The target was the DRBM domain of ribonuclease 3 from Nitratiruptor sp.

Target sequence: DFKTALQEFTQAHYGITPTYKLLGSSGPDHKKEFEVAVLLHEETISTAKGRSKKAAQQEAAKEALKILKA

Starting nanobody, numbered sequentially along the chain: QVQLVETGGGLVQPGGSLRLSCTASGFTVSKNAMTWYRQAPGKQRELVAVIIAFINKTNYTDSVRGRFTISRDNTKNMVYLQMNSLKPEDTAVYYCNVDGSDSWGQGTQVTVSS

A model of the two together, with the target as the first chain:
Amino acid sequence: DFKTALQEFTQAHYGITPTYKLLGSSGPDHKKEFEVAVLLHEETISTAKGRSKKAAQQEAAKEALKILKA
Amino acid sequence: QVQLVETGGGLVQPGGSLRLSCTASGFTVSKNAMTWYRQAPGKQRELVAVIIAFINKTNYTDSVRGRFTISRDNTKNMVYLQMNSLKPEDTAVYYCNVDGSDSWGQGTQVTVSS
């Protein structure tokens, strides 16, 4: 679970819990796409899209881990 | 509208240096972790360097650590990549972005060849 992994990483290294912000949604109801940002202390670390808010959050957390662990 | 314009690429000999620039519009670089990526022919786009403001941290992929430096100028809304000690394997099109965004610029070609 990428959201859990991100929280564990940021708490261990920075003492911070990530937050998630819905940037928007688009498309017809049966093909709706959500875009989410993950933030650390009001800075956007990554964004991602998904078919649900939770899916978008998981993808954003995955991308954030890649950036933070590079 | 989000736009990224990459400049500064070119042809350089091994061991040479280049400085890439990224002009961002439609968002603020000081409130977004900014990343340089590169894509060589036949390869997937890969992360090269990232700058994260809130912890004052830069990260680099292992193959460029010690040779490349990412920086930014918040007043100009720009991000830079200083590339030193260039090697043929650094040849690629370089792009800047916020990670996960699907709004890409055209990139800037870096070619390292003797």

All structures and binding effects below came from computation, and experiments might show something different.

The first mutant combined A to N at position 33 (CDR1) with D to G at position 99 (CDR3), and was predicted to be very harmful. Both original residues had formed backbone hydrogen bonds with a target strand, A33 with T44 and D99 with T47. The mutant could not be placed reliably, so the starting design remained the template.

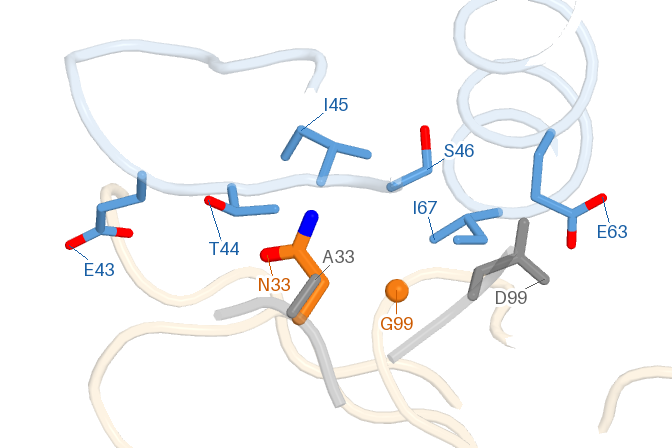
Mutations A33N and D99G near target E43 to S46, E63 and I67, with old side chains gray, new ones orange and target residues blue. Only one of the repeated predictions is pictured each time, with dashes for its possible hydrogen bonds; only those that persist from model to model count as bonds in the text.

Changing N to H at position 32 in CDR1 was predicted to be helpful. N32 had only grazed target E43 and T44, whereas H32 rested against T44, probably because its ring offered a broader surface. Framework residue L47 also gained contact with target A70, and binder D99 no longer sat near the like-charged target E63. This mutant became the template.

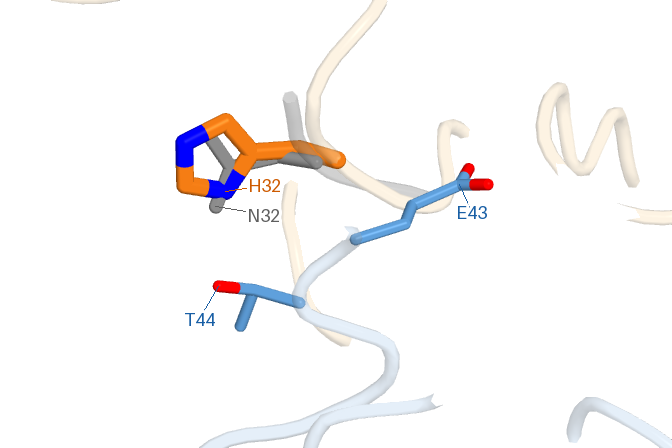
N32H beside target E43 and T44.

Two CDR2 mutations, F to L at position 54 and K to Y at position 57, were together predicted to be very harmful. L54 kept most of the phenylalanine's contacts but missed target I16. Y57 lay against target L68 and still bonded to its backbone, but lost the lysine's hydrogen bond to target Y14. Either loss could have mattered.

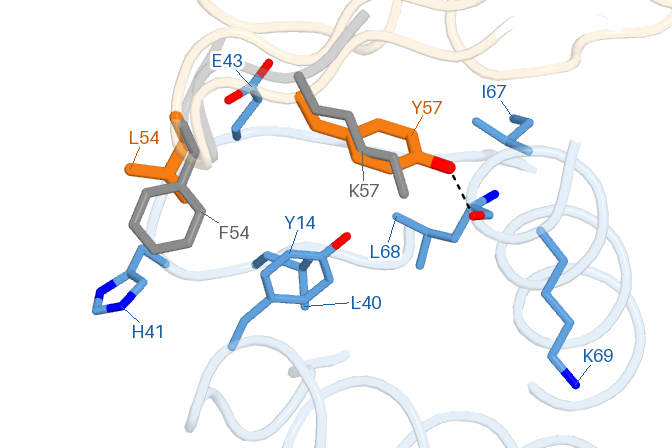
F54L and K57Y with target Y14, L40, H41, E43 and L68.

On its own, D to G at position 99 was predicted to be harmful. Glycine preserved the backbone bond to target T47 but gave up the packing against T44, S46 and T47. A salt bridge from binder D102 to target K49 apparently did not compensate.

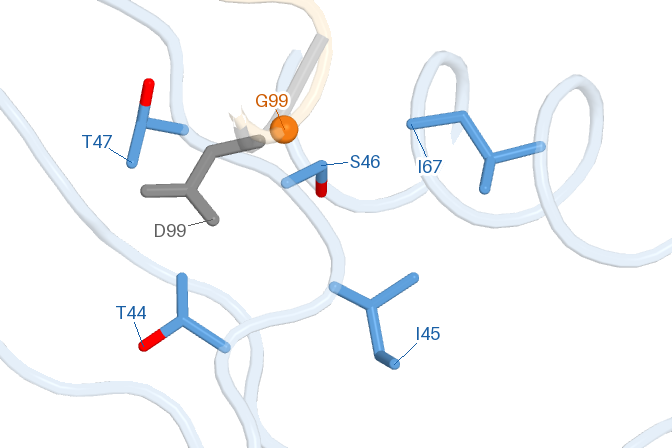
D99G along target T44 to T47.

The pairing of S to Y at position 30 with S to A at position 101 was predicted to be harmless but brought no gain, so the template stood. Before and after, these residues merely brushed target E43 and T47, respectively, which probably explained the tolerance.

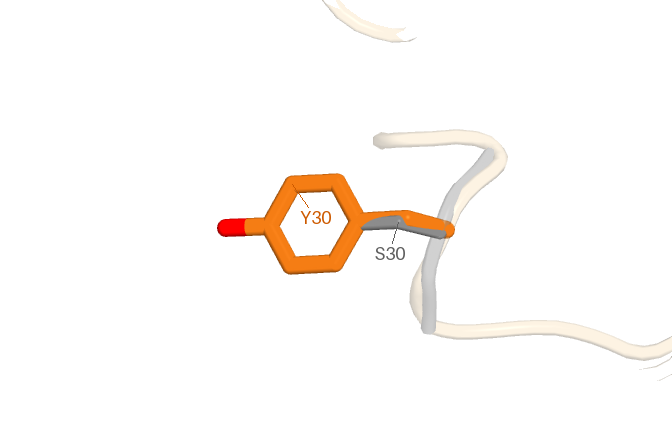
S30Y, with no target residue close enough to be drawn.

A mutant with H to F at position 32 and F to G at position 54 was predicted to be severely harmful. F32 met target T44 as histidine had. G54 kept its backbone bond to target E43 but lost all packing against I16, L40, H41 and E43, making it the likelier cause.

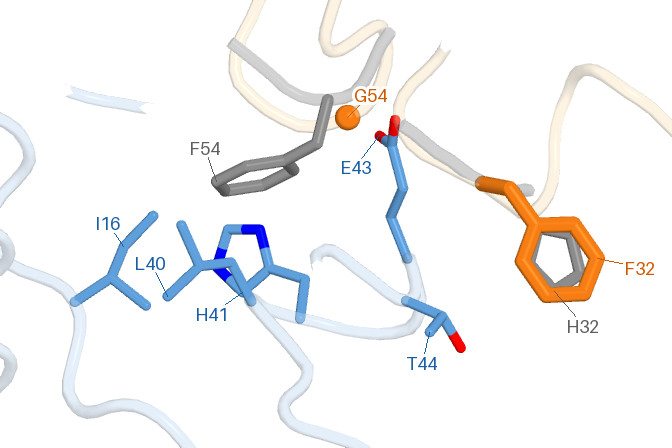
H32F and F54G with target I16, L40, H41, E43 and T44.

Alone, A to N at position 33 was predicted to be very harmful, and again no reliable complex emerged. A33 had sat against target I45 while its backbone paired with T44. A larger, polar side chain probably fitted poorly where the two chains ran so close.

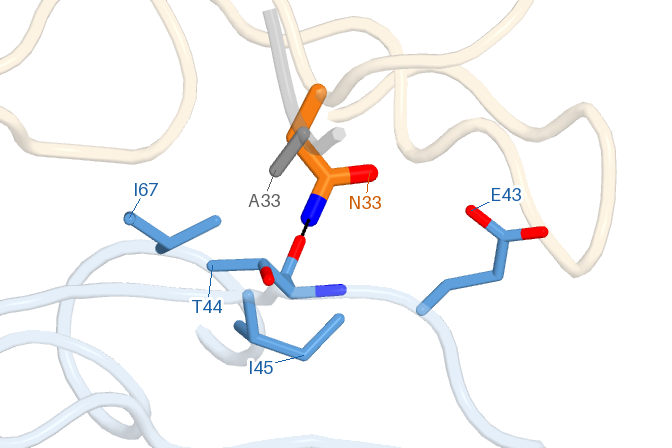
A33N near target E43, T44, I45 and I67.

In CDR2, A to K at position 53 plus F to I at position 54 was predicted to be helpful. Both residues retained their backbone bonds to target E43, and I54 touched L40, H41 and E43 while losing I16. Lysine may have suited the acidic surroundings, although no salt bridge appeared and the contacts did not explain the gain. Both mutations entered the template.

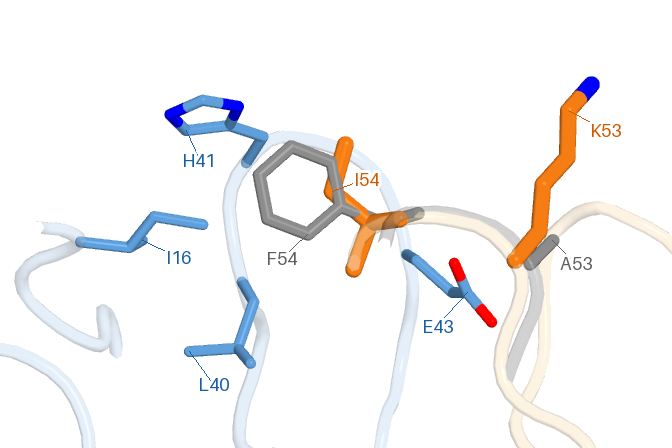
A53K and F54I with target I16, L40, H41 and E43.

Combining K to S at position 53 with D to A at position 99 was predicted to be harmless, leaving the template unchanged. S53 bonded to target E43 through its backbone, as lysine had. A99 held the bond to target T47 and still touched S46, while binder D102 paired with target K49. Neither original charge seemed essential.

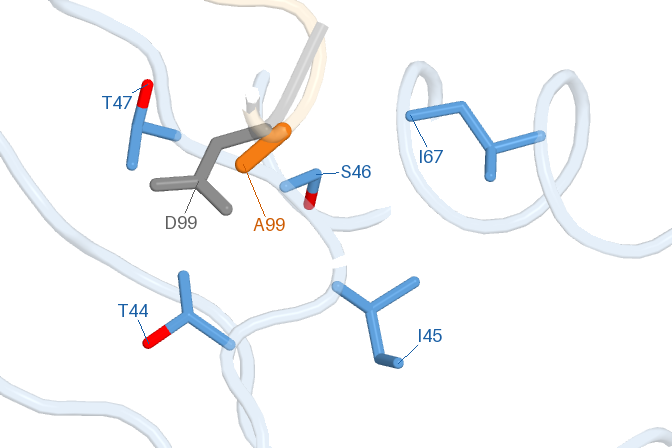
D99A along target T44 to T47.

In CDR3, D to G at position 99 with G to N at position 100 was predicted to be very harmful. G99 again shed its packing along the target strand. N100 reached the target helix that glycine had only skimmed, hydrogen bonding to E63 and touching I67, but these additions did not rescue the mutant.

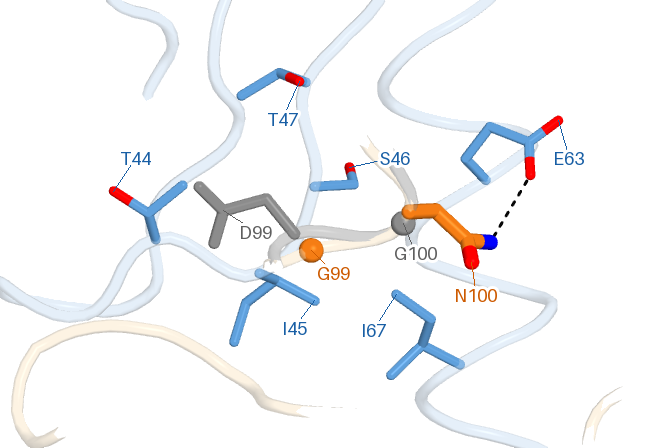
D99G and G100N with target T44 to T47, E63 and I67.

Next, S to N at position 30 and G to L at position 100 were jointly predicted to be very harmful. N30 lost serine's faint contact with target E43. L100 pressed against target E63 and I67, and binder T35 and V50 also met I67, while binder L47 left target A70. Leucine may have been too bulky for the space between strand and helix.

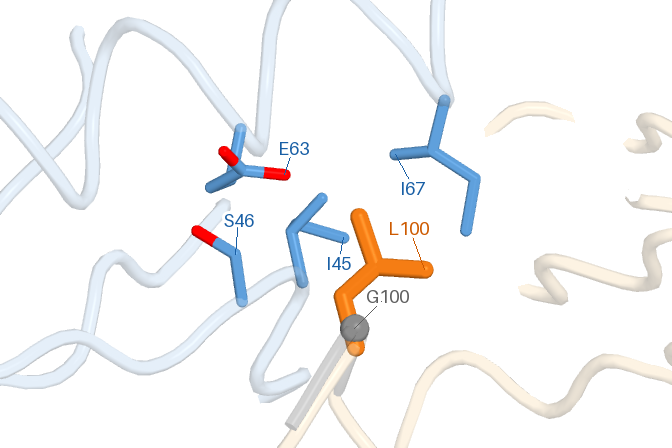
G100L with target I45, S46, E63 and I67.

The CDR1 mutant with S to A at position 30 and A to V at position 33 was predicted to be severely harmful. A30 made no lasting contact with the target. V33 kept alanine's contacts with target T44 and I45 and additionally reached I67, so its branched side chain may have crowded the site.

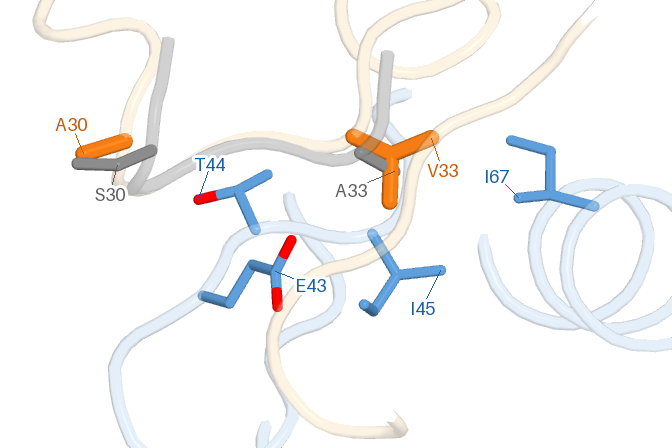
S30A and A33V with target E43, T44, I45 and I67.

Changing S to R at position 30 and A to T at position 33 was predicted to be harmful. Like serine, R30 hardly reached target E43. T33 stayed against target I45 and added a hydrogen bond to the T44 backbone, which perhaps only partly offset its extra bulk.

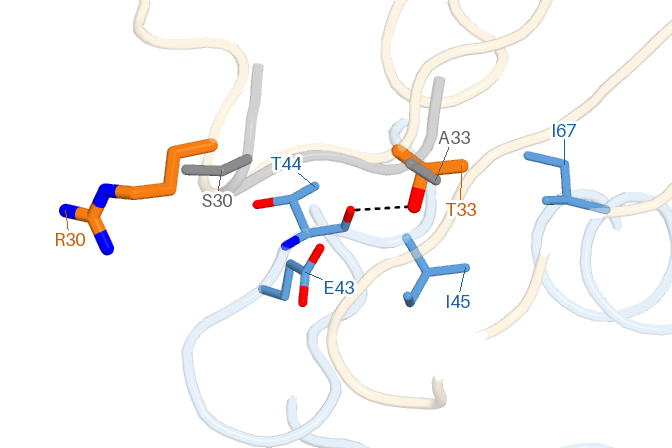
S30R and A33T with target E43, T44, I45 and I67.

Together, A to V at position 33 and I to F at position 54 were predicted to be very harmful. V33 again extended to target I67, and F54 added target Y14 and I16 to isoleucine's contacts. Nothing was lost at either position, suggesting that fit mattered more than the amount of surface touched.

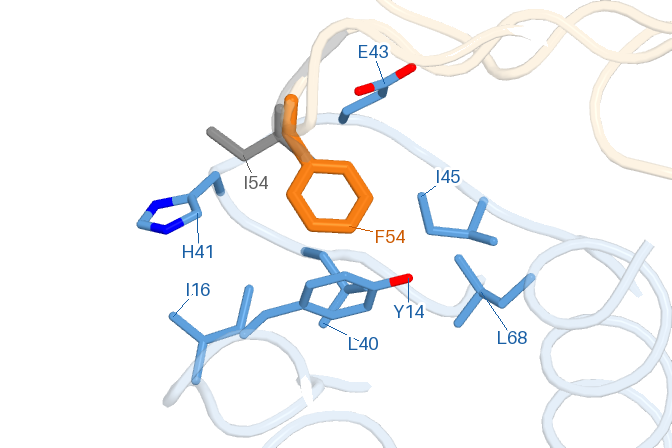
I54F with target Y14, I16, L40, H41 and E43.

When I to F at position 54 accompanied D to N at position 99, the pair was also predicted to be very harmful. F54 regained target I16, and the uncharged N99 kept aspartate's contacts while adding target I45. The contacts offered no explanation for the decline.

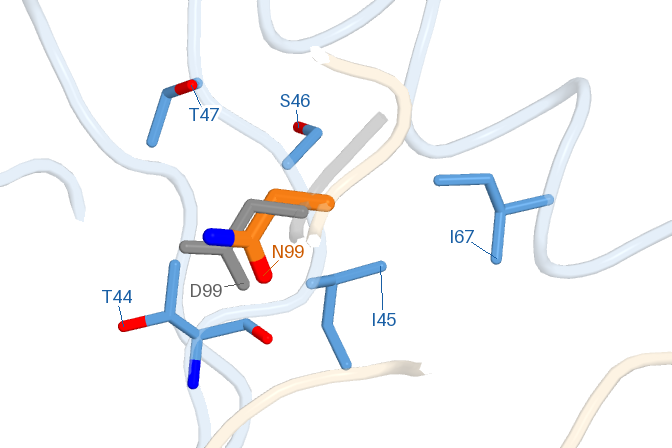
D99N with target T44 to T47 and I67.

Another CDR2 mutant, V to L at position 50 with I to M at position 54, was predicted to be severely harmful. V50 had scarcely met the target, whereas L50 lay against target A70 and binder N59 lost its contact there. M54 lost target L40. Either longer side chain may have disturbed the fit.

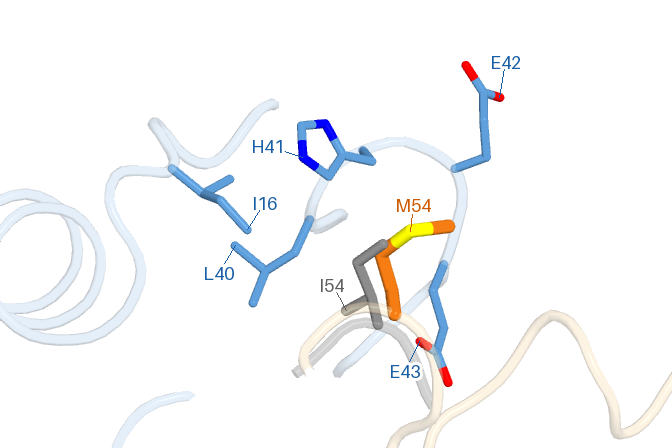
I54M with target I16, L40, H41, E42 and E43.

The combination of K to L at position 57 and G to A at position 100 was predicted to be helpful. L57 gave up a hydrogen bond to the backbone of target L68 but kept a nonpolar contact with that residue. A100 settled against target S46 and I67, plausibly filling a small gap. Binder T35 and V50 gained contact with target I67, and binder I52 with target I45, although binder I54 left target L40. The template took both mutations, whose contributions could not be separated.

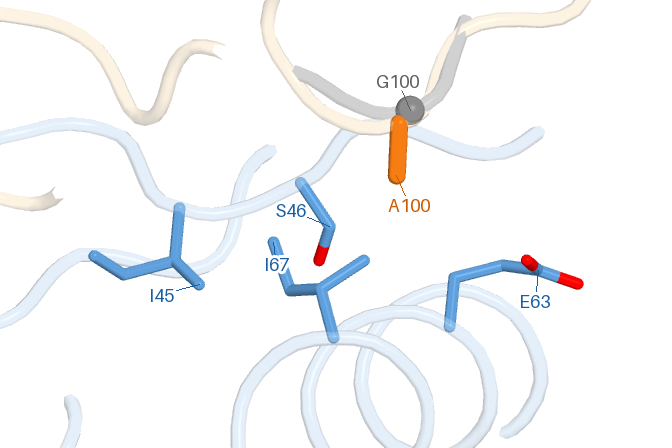
G100A with target I45, S46, E63 and I67.

Introducing V to T at position 50 and N to D at position 59 was predicted to be very harmful, and the complex could no longer be modelled with confidence. V50 had touched target I67, and N59 target A70. A hydroxyl and a negative charge probably suited these nonpolar partners poorly.

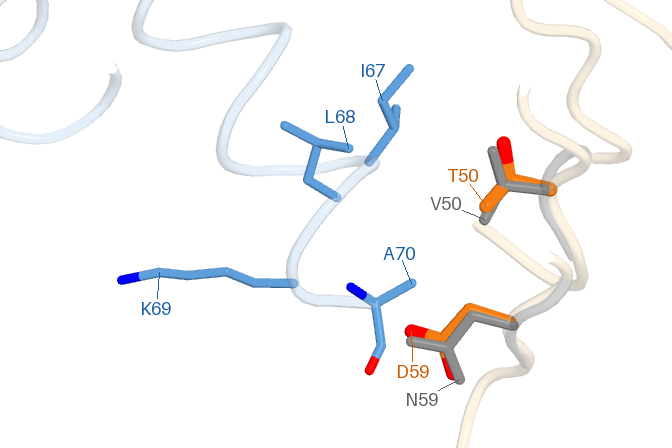
V50T and N59D, laid onto the earlier design's pose, near target I67 to A70.

The best design carried N32H, A53K, F54I, K57L and G100A. It had a confidently modelled interface and was predicted to bind far better than the starting nanobody.

Final sequence: QVQLVETGGGLVQPGGSLRLSCTASGFTVSKHAMTWYRQAPGKQRELVAVIIKIINLTNYTDSVRGRFTISRDNTKNMVYLQMNSLKPEDTAVYYCNVDASDSWGQGTQVTVSS

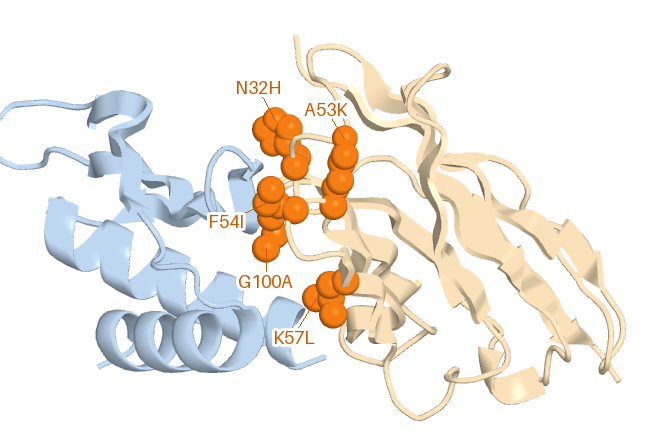
The whole final complex, with the target pale blue, the binder pale orange and side chains that differ from the start as orange spheres.

Overall, the predictions favored a binder that followed the target's E43 to T47 strand with backbone hydrogen bonds from positions 31, 33, 53, 54 and 99. Beside that strand, they preferred histidine to asparagine at 32, alanine at 33, and aspartate or alanine rather than glycine at 99. Alanine at 100 and isoleucine at 54 belonged to the best design, though each arrived with a second mutation.

The predictions also favored mostly nonpolar cover for the target's hydrophobic residues: binder T35, L47, V50 and A100 against I67, I52 against I45, I55 against Y14 and L40, and L57 against L68, with the neutral N59 beside A70. Positions 30 and 101 appeared peripheral. The choices to avoid were residues larger than alanine at 33 or 100, glycine at 54 or 99, and added polarity at 50 and 59 together, although several of these were seen only in double mutants.